# Designing a minibinder for a pyridoxamine 5'-phosphate oxidase domain protein

The target is a pyridoxamine 5'-phosphate oxidase N-terminal domain-containing protein from Streptosporangiales.

Target sequence: MSATGTARGVGLAPPRDLAQRKADVLGKLETERYAWLATGGESGAHLVPLGCVWDGARLVMATRKQHVTVRNLRRRAECRVALGDPTDVVLIDGTVEIIAHRDLPPDAPSVLGDLPVNPTRVPGCVYLFLTPRRVLAWRHRGEIPGRTVMTHGRWVV

Starting binder sequence: SEEEAEELLKEMREADYEFLADIVEEYEEKGPSATLASADEFKDPDDKEFKRQAVAALAVLDESRR

Here is the predicted structure of the unmutated complex.
């Protein structure tokens, strides 16, 4: 069935195509400096806001190594990030690698300095490197079909 | 310095706002000496040092605001 305008669609912008949604997600990754990080643990779901920066491949956050979020991620590296305003949805499912500053490779991205916390200054602070595996993006109900813009770690387009 | 203490506390909040808030609450209730002494109750050396540095920074701000 082809997409067509209907009376129900009055007031809704036409759905963005996947190329536009990917471009919008990448733009948001470049500009957002805080995200909500959801992790699962023994005491149930945990949700925390963390400063973040996009390095071109991974979303990087930082927090204290004894934080509940880090304990959850050590048990199960899979998590979900919500990026930006919930009326312009971007959800990122992925896996996190936890790295102390002293263990960073020599080619670590310089953009890490844009984080609001410096892991070299705060005792016990570690980096969280999130590799995206699945990305969902939509702005209204007409965009729910086609919301998957990344799957299996690959952009659909 | 005051600026250094403020900046450190800001970054500590960004790293773990609840952990810092608990330390601040203890500091306000028991004062700097008792709060500093309780840092030794942590097993992890980084947690001990986090608390020691937080107490020191709070004490710097207290002195400067008199």
């Amino acid at each position: 069935m082809s997409a067509t305008g209907t009376a129900r669609g009055v007031g809704l912008a036409p759905p963005r195509d996947l190329a536009q949604r990917k471009a919008d997600v990448l733009g948001k990754l470049e500009t957002e400096r805080y995200a909500w990080l959801a992790t699962g643990g023994e005491s149930g779901a945990h949700l925390v806001p963390l400063g973040c920066v996009w390095d071109g491949a991974r979303l990087v956050m930082a927090t204290r190594k004894q934080h509940v979020t880090v304990r959850n991620l050590r048990r199960r590296a899979e998590c979900r990030v919500a990026l930006g305003d919930p009326t312009d949805v971007v959800l990122i499912d992925g896996t996190v690698e936890i790295i102390a500053h002293r263990d960073l490779p020599p080619d670590a991205p310089s953009v890490l300095g844009d984080l609001p916390v410096n892991p070299t200054r705060v005792p016990g602070c570690v980096y969280l490197f999130l590799t995206p595996r699945r990305v969902l993006a939509w702005r209204h109900r007409g965009e729910i079909p086609g919301r998957t813009v990344m799957t299996h770690g690959r952009w659909v387009v | 310095s005051e600026e250094e203490a403020e900046e450190l506390l800001k970054e500590m909040r960004e790293a773990d706002y609840e952990f810092l808030a608990d330390i601040v609450e203890e500091y306000e209730e028991k004062g700097p000496s008792a709060t500093l002494a309780s840092a030794d109750e942590f097993k992890d050396p980084d947690d001990k040092e986090f608390k020691r540095q937080a107490v020191a920074a709070l004490a710097v701000l207290d002195e400067s605001r008199r």

Nothing here is measured: both the structures and the outcomes are computational predictions.

## Around target Tyr34 and Arg64

Step 1 makes Glu14Tyr in the starting binder, our first baseline. Glu14, in helix 1, hydrogen-bonds to target Tyr34 and lies against it and Pro116. The mutant comes out behind in the prediction. Tyr14 still touches target Tyr34, but the hydrogen bond and the Pro116 contact are gone, which may explain the cost.

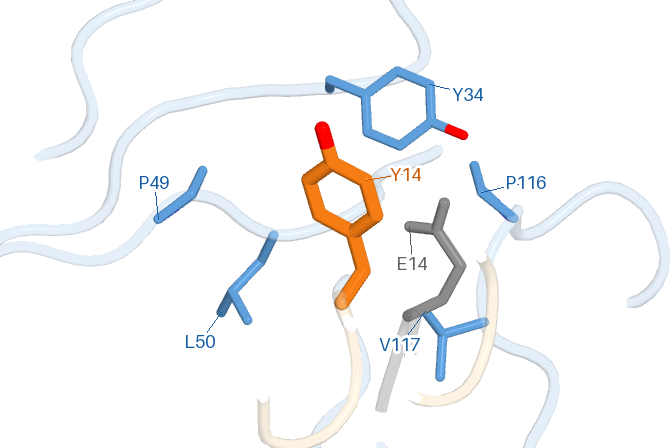
Glu14Tyr near target Tyr34 and Pro116, with the old side chain gray, the new one orange and target residues blue. Throughout, dashed lines are the polar contacts of just the one model drawn; the discussion ignores those that don't recur across predictions.

Step 2 is Glu11Tyr/Asp16Phe/Asp44Ser. Binder Glu11, in helix 1, forms a salt bridge with target Arg121, while the loop residues Asp16 and Asp44 pair with target Arg64 and Lys65. The predicted loss is large, and the binder cannot be placed reliably. Removing several acids probably spoils the match to this basic surface.

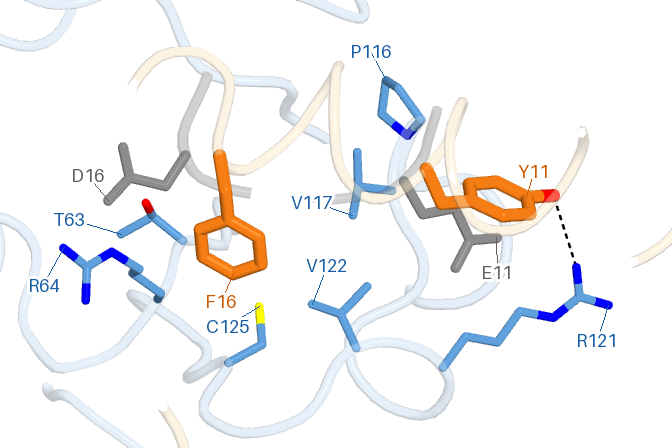
Glu11Tyr/Asp16Phe with target Arg64, Val117 and Arg121.

Step 3, Phe19Asp, replaces a helix 2 ring that rests on target Arg64. The modelled interface deteriorates sharply. Asp19 forms a salt bridge with that arginine, but this may not repay the cost of desolvating another acid where binder Asp16 and Asp47 already supply charge.

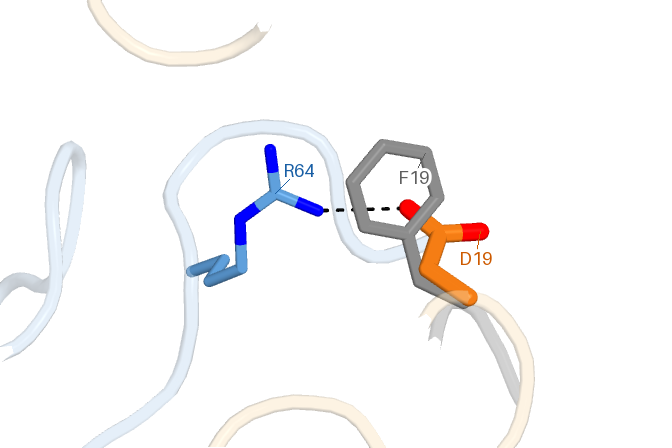
Phe19Asp beside target Arg64.

Step 4 combines Glu14Met/Phe19Leu/Lys30Glu. Glu14 bonds to target Tyr34, Phe19 touches target Arg64, and Lys30 has no lasting contact. The variant scores far below the baseline. Met14 meets target Tyr34 and Val117 without a hydrogen bond, Leu19 stays on Arg64, and Glu30 remains unengaged. The missing bond is one possible cause.

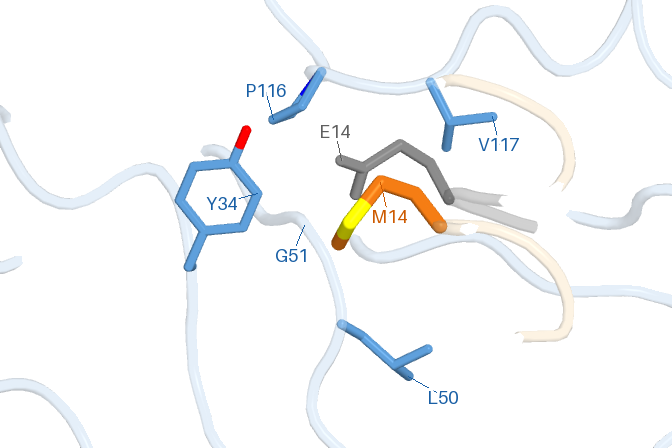
Glu14Met near target Tyr34 and Val117.

Step 5 tries Glu11Tyr/Asp46Phe/Glu49Val. Glu11 pairs with target Arg121; in helix 4, Asp46 pairs with target Lys65 and Glu49 touches target Pro123. The prediction is essentially unchanged, so the baseline stays. Tyr11 spreads over target Pro116, Val117, Asn118 and Arg121, while Phe46 and Val49 keep their predecessors' neighbours. Extra packing and a new bridge from binder Glu7 to Arg121 may offset the lost salt bridges.

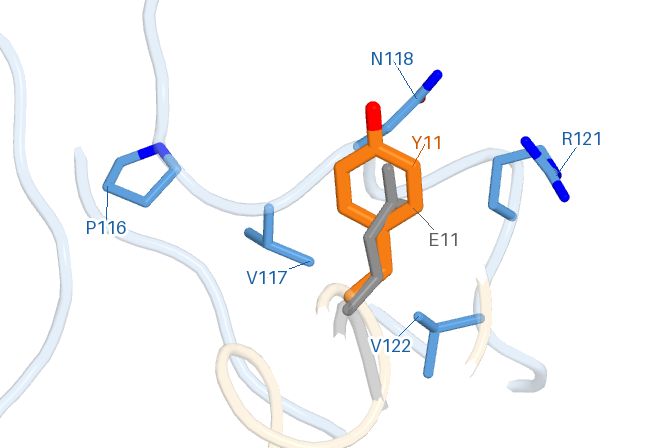
Glu11Tyr with target Pro116, Val117, Asn118 and Arg121.

Step 6 introduces Met12Phe/Asp16Val/Gln53Met, at residues touching target Val122, Arg64 and Pro123, respectively. Predicted affinity decreases greatly, and no dependable binding geometry emerges. As in step 2, Asp16 is removed, which suggests a role for it without isolating one.

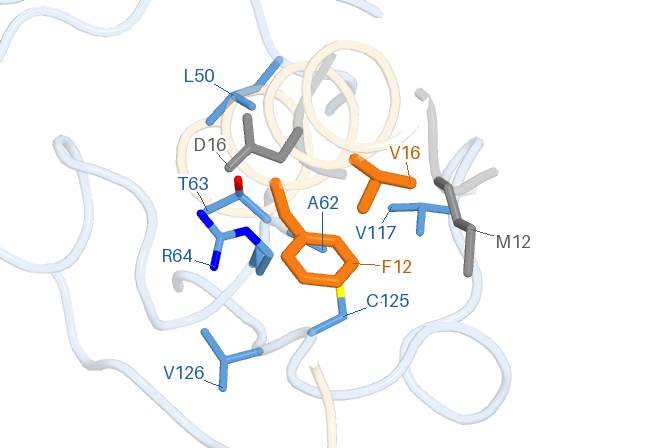
Met12Phe/Asp16Val laid onto the baseline pose, near target Arg64 and Val117.

## Binder helix 1 and the target's Val117 loop

Step 7 is Ala15Tyr. Ala15, at the end of helix 1, hydrogen-bonds through its backbone to target Thr63 and Arg64. The modelled interface improves, and this becomes the baseline. Tyr15 fits between target strand residues Ala62, Thr63 and Cys125 and loop residues Val117, Pro119 and Val122, and hydrogen-bonds to the Val117 backbone. The ring likely fills a mostly nonpolar pocket while its hydroxyl finds a polar partner.

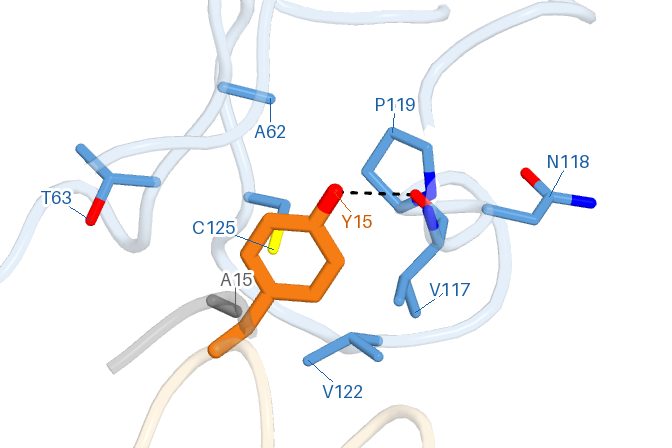
Ala15Tyr among target Ala62, Val117, Pro119, Val122 and Cys125.

Step 8 makes Glu4Asp/Glu11Ala/Glu14Tyr. Glu4 grazes target Arg121, Glu11 pairs with it, and Glu14 bonds to target Tyr34. The variant scores level with the baseline and is not kept. Asp4 and Ala11 make only glancing contacts, while Tyr14 hydrogen-bonds to the backbone of target Gly51. That bond, absent in step 1, may compensate for the one lost.

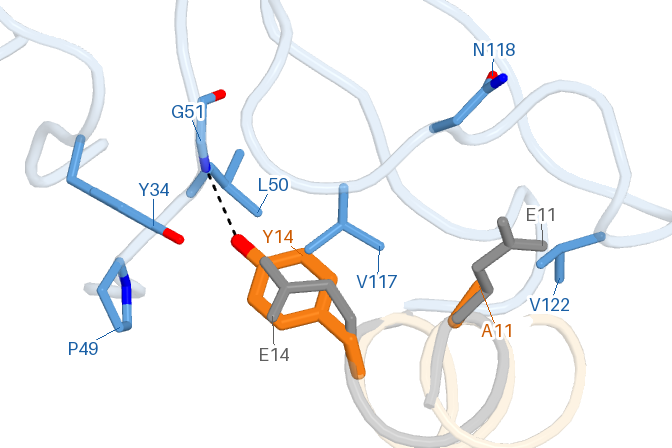
Glu11Ala/Glu14Tyr with target Tyr34, Gly51 and Val117.

Step 9, Glu11Asp/Glu14Met/Tyr15Leu, changes the partners of target Arg121, Tyr34 and the pocket. It comes out far behind in the prediction. Asp11 keeps the salt bridge and Leu15 touches the same pocket residues, but the hydrogen bonds to target Tyr34 and Val117 disappear. Nonpolar contact alone seems a poor substitute.

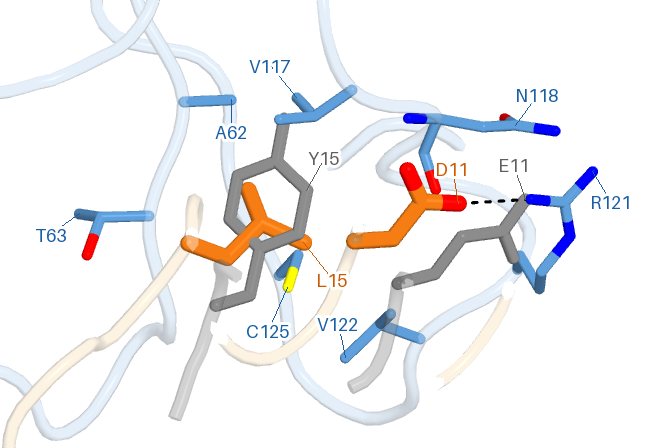
Glu11Asp/Tyr15Leu with target Ala62, Val117 and Arg121.

Step 10 tests Glu14Met/Tyr15Leu/Phe19Met, again altering the partners of target Tyr34 and the pocket, now with the ring on Arg64. A large predicted loss follows. Met19 still touches the arginine, but the same hydrogen bonds vanish as in step 9. The shared Glu14Met/Tyr15Leu pair is the likely cause, though its members cannot be separated.

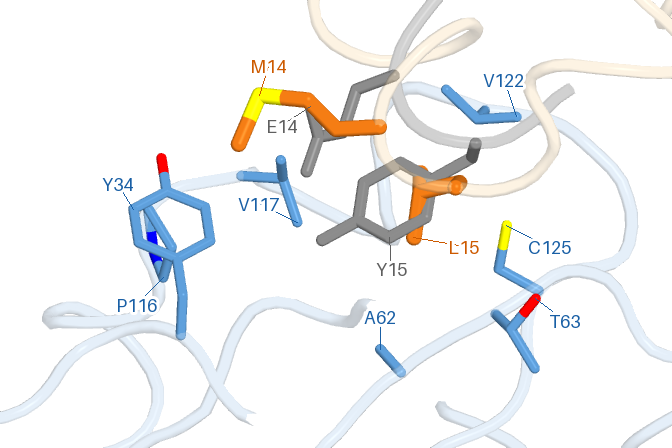
Glu14Met/Tyr15Leu near target Tyr34, Ala62 and Val122.

Step 11 is Tyr15Ala/Gln53Leu/Ser64Ala. Tyr15 fills the pocket, Gln53 touches target Pro123, and binder Ser64 has no stable partner. Predicted affinity decreases. Leu53 retains the proline contact and Ala64 stays unengaged, while Ala15 offers only backbone bonds. The emptied pocket is the probable reason, mirroring step 7.

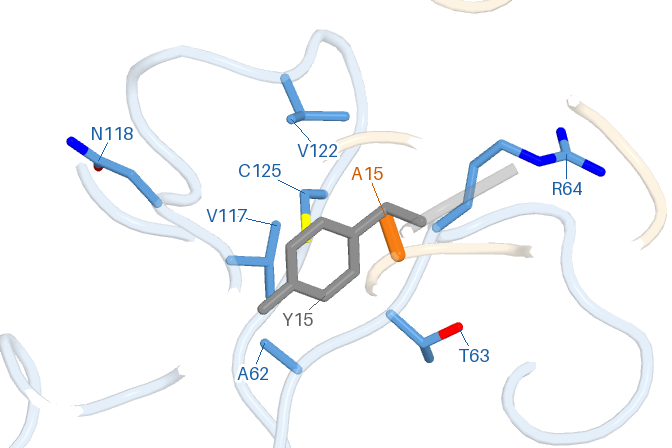
Tyr15Ala with target Ala62, Thr63, Arg64 and Val117.

Step 12 isolates Glu11Ala, removing a side chain that lies on target Val117 and pairs with Arg121. Predicted affinity holds about steady, and the baseline keeps Glu11. Ala11 only brushes target Val117, Asn118 and Val122. The salt bridge appears dispensable, as ion pairs exposed to water often are.

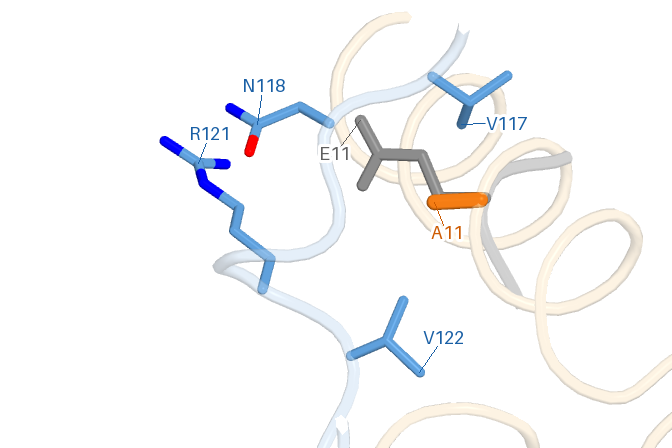
Glu11Ala beside target Val117 and Arg121.

## Target Val122, Pro123 and their basic neighbours

Step 13 makes Met12Leu/Phe19Leu/Gln53Leu. In this baseline Met12 only skims target Val122 and Pro123, Phe19 rests on target Arg64, and Gln53 on Pro123. The result is a predicted gain, and all three mutations carry forward. Leu12 settles against Val122, Leu53 lies on Pro123, and Leu19 hardly reaches Arg64. Better nonpolar packing on the target loop is plausible, but no single leucine can take the credit.

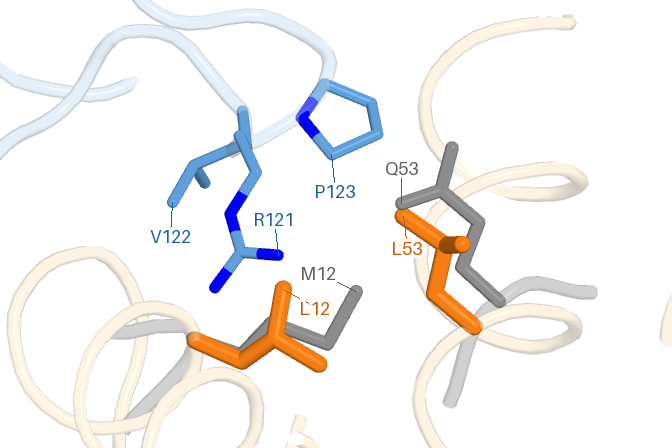
Met12Leu/Gln53Leu with target Val122 and Pro123.

Step 14 tries Glu11Asp/Leu12Pro/Leu19Ile. Glu11 pairs with target Arg121, Leu12 contacts target Val122, and Leu19 grazes target Arg64. The variant scores far below the baseline, with no trustworthy placement of the binder. Proline is the main suspect, since it lacks the amide hydrogen needed within a helix.

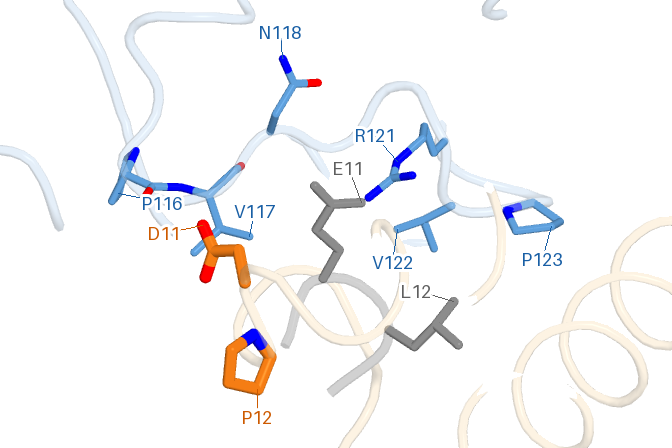
Glu11Asp/Leu12Pro laid onto the baseline pose, near target Arg121 and Val122.

Step 15 is Asp16Asn/Asp44Tyr/Phe50His. Asp16 pairs with target Arg64 and hydrogen-bonds to Gln66 and His67. Binder Asp44 pairs with target Lys65, and Phe50 covers target Arg64 and Val122. The modelled interface deteriorates severely, leaving the pose uncertain. Losing negative charge while making a packing ring more polar probably undermines this patch.

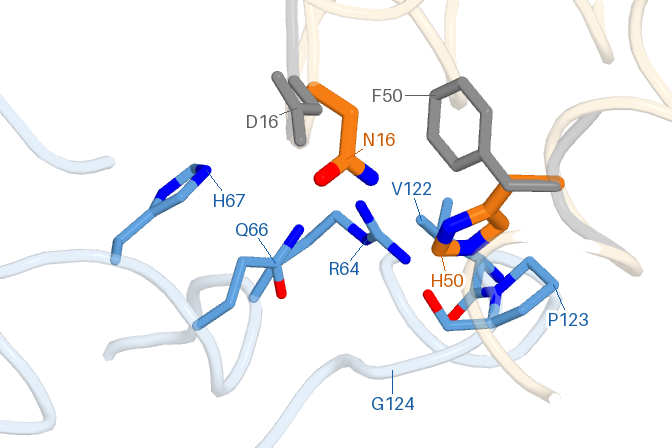
Asp16Asn/Phe50His overlaid on the baseline pose, with target Arg64, His67 and Val122.

Step 16 combines Glu11Ile/Tyr15Phe/Leu53Ala, at residues engaging target Arg121, the pocket and Pro123, respectively. Predicted affinity decreases steeply. Ile11 makes no salt bridge, Phe15 occupies the pocket without bonding to target Val117, and Ala53 loses hold of Pro123. The tyrosine hydroxyl may matter, but the other mutations could contribute as much.

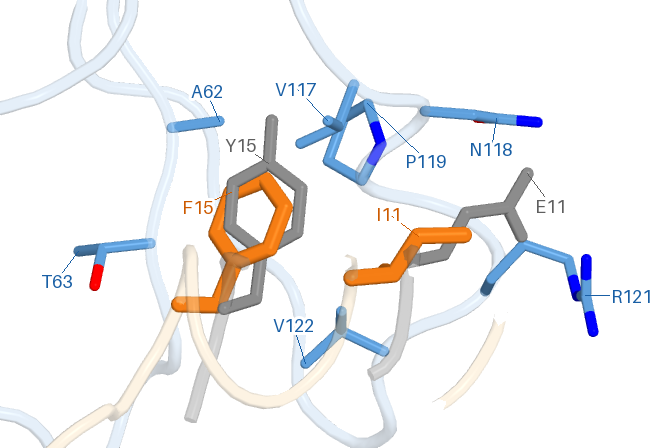
Glu11Ile/Tyr15Phe with target Val117, Pro119 and Arg121.

Step 17 makes Glu11Val, replacing the partner of target Val117 and Arg121. The mutant comes out behind in the prediction. Val11 keeps the Val117 contact and loses the salt bridge, but alanine loses that bridge without penalty, so contacts do not explain the result. Valine's β-branched side chain may suit the helix poorly.

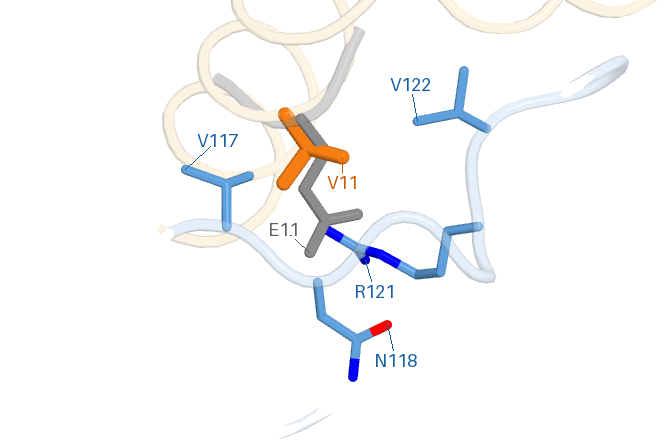
Glu11Val near target Val117 and Arg121.

Step 18 introduces Leu8Asn/Asp46Glu/Asp47Lys. Leu8 lightly touches target Arg121, while Asp46 and Asp47 form salt bridges with target Lys65 and Arg64. The predicted loss is large, and the binder has no well-defined position. Repulsion between binder Lys47 and target Arg64 is a likely contributor.

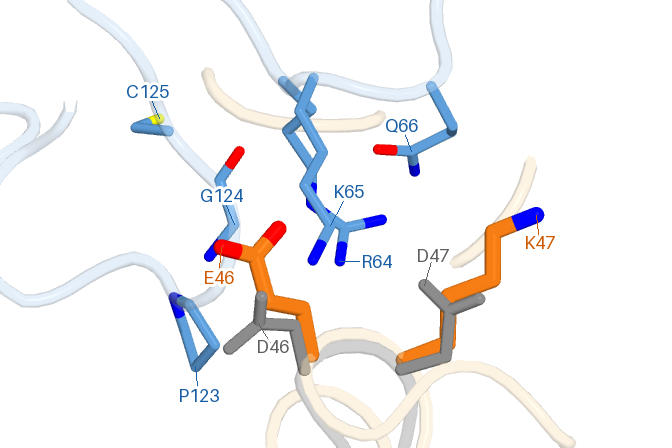
Asp46Glu/Asp47Lys overlaid on the baseline pose, with target Arg64 and Lys65.

## The interface as a whole

The best design is that of step 13, carrying Met12Leu/Ala15Tyr/Phe19Leu/Gln53Leu. It scores far above the start, and its interface is predicted with confidence.

Final binder sequence: SEEEAEELLKELREYDYELLADIVEEYEEKGPSATLASADEFKDPDDKEFKRLAVAALAVLDESRR

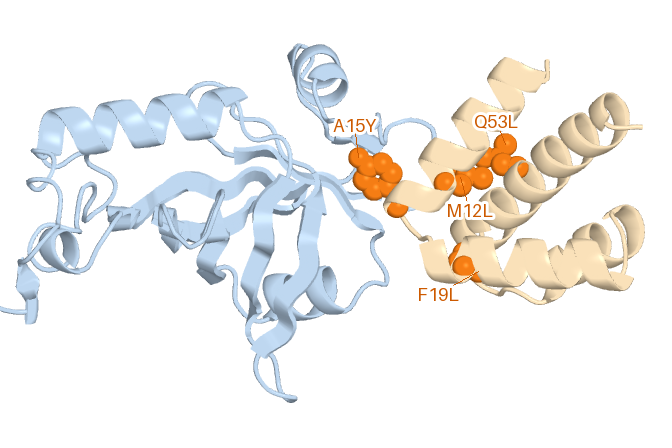
The final complex, with the target pale blue, the binder pale orange and side chains that differ from the start as orange spheres.

The predictions favor tyrosine at binder position 15, filling the pocket between the target's strands and its Val117 loop and bonding to that loop's backbone. They also favor nonpolar cover for target Val122 and Pro123, provided by binder Leu12, Phe50 and Leu53, although the leucines gain only as a group with Leu19. Position 14 does best with a side chain that makes a hydrogen bond, as glutamate does to target Tyr34.

Target Arg64 appears to want acids at binder positions 16 and 47, though that evidence comes from combined mutations. The salt bridges to target Lys65 and Arg121 look more negotiable, and position 11 accepts alanine. The predictions argue against valine at 11, aspartate at 19 and, with less certainty about the cause, smaller residues at 15, proline within helix 1 and positive charge facing target Arg64.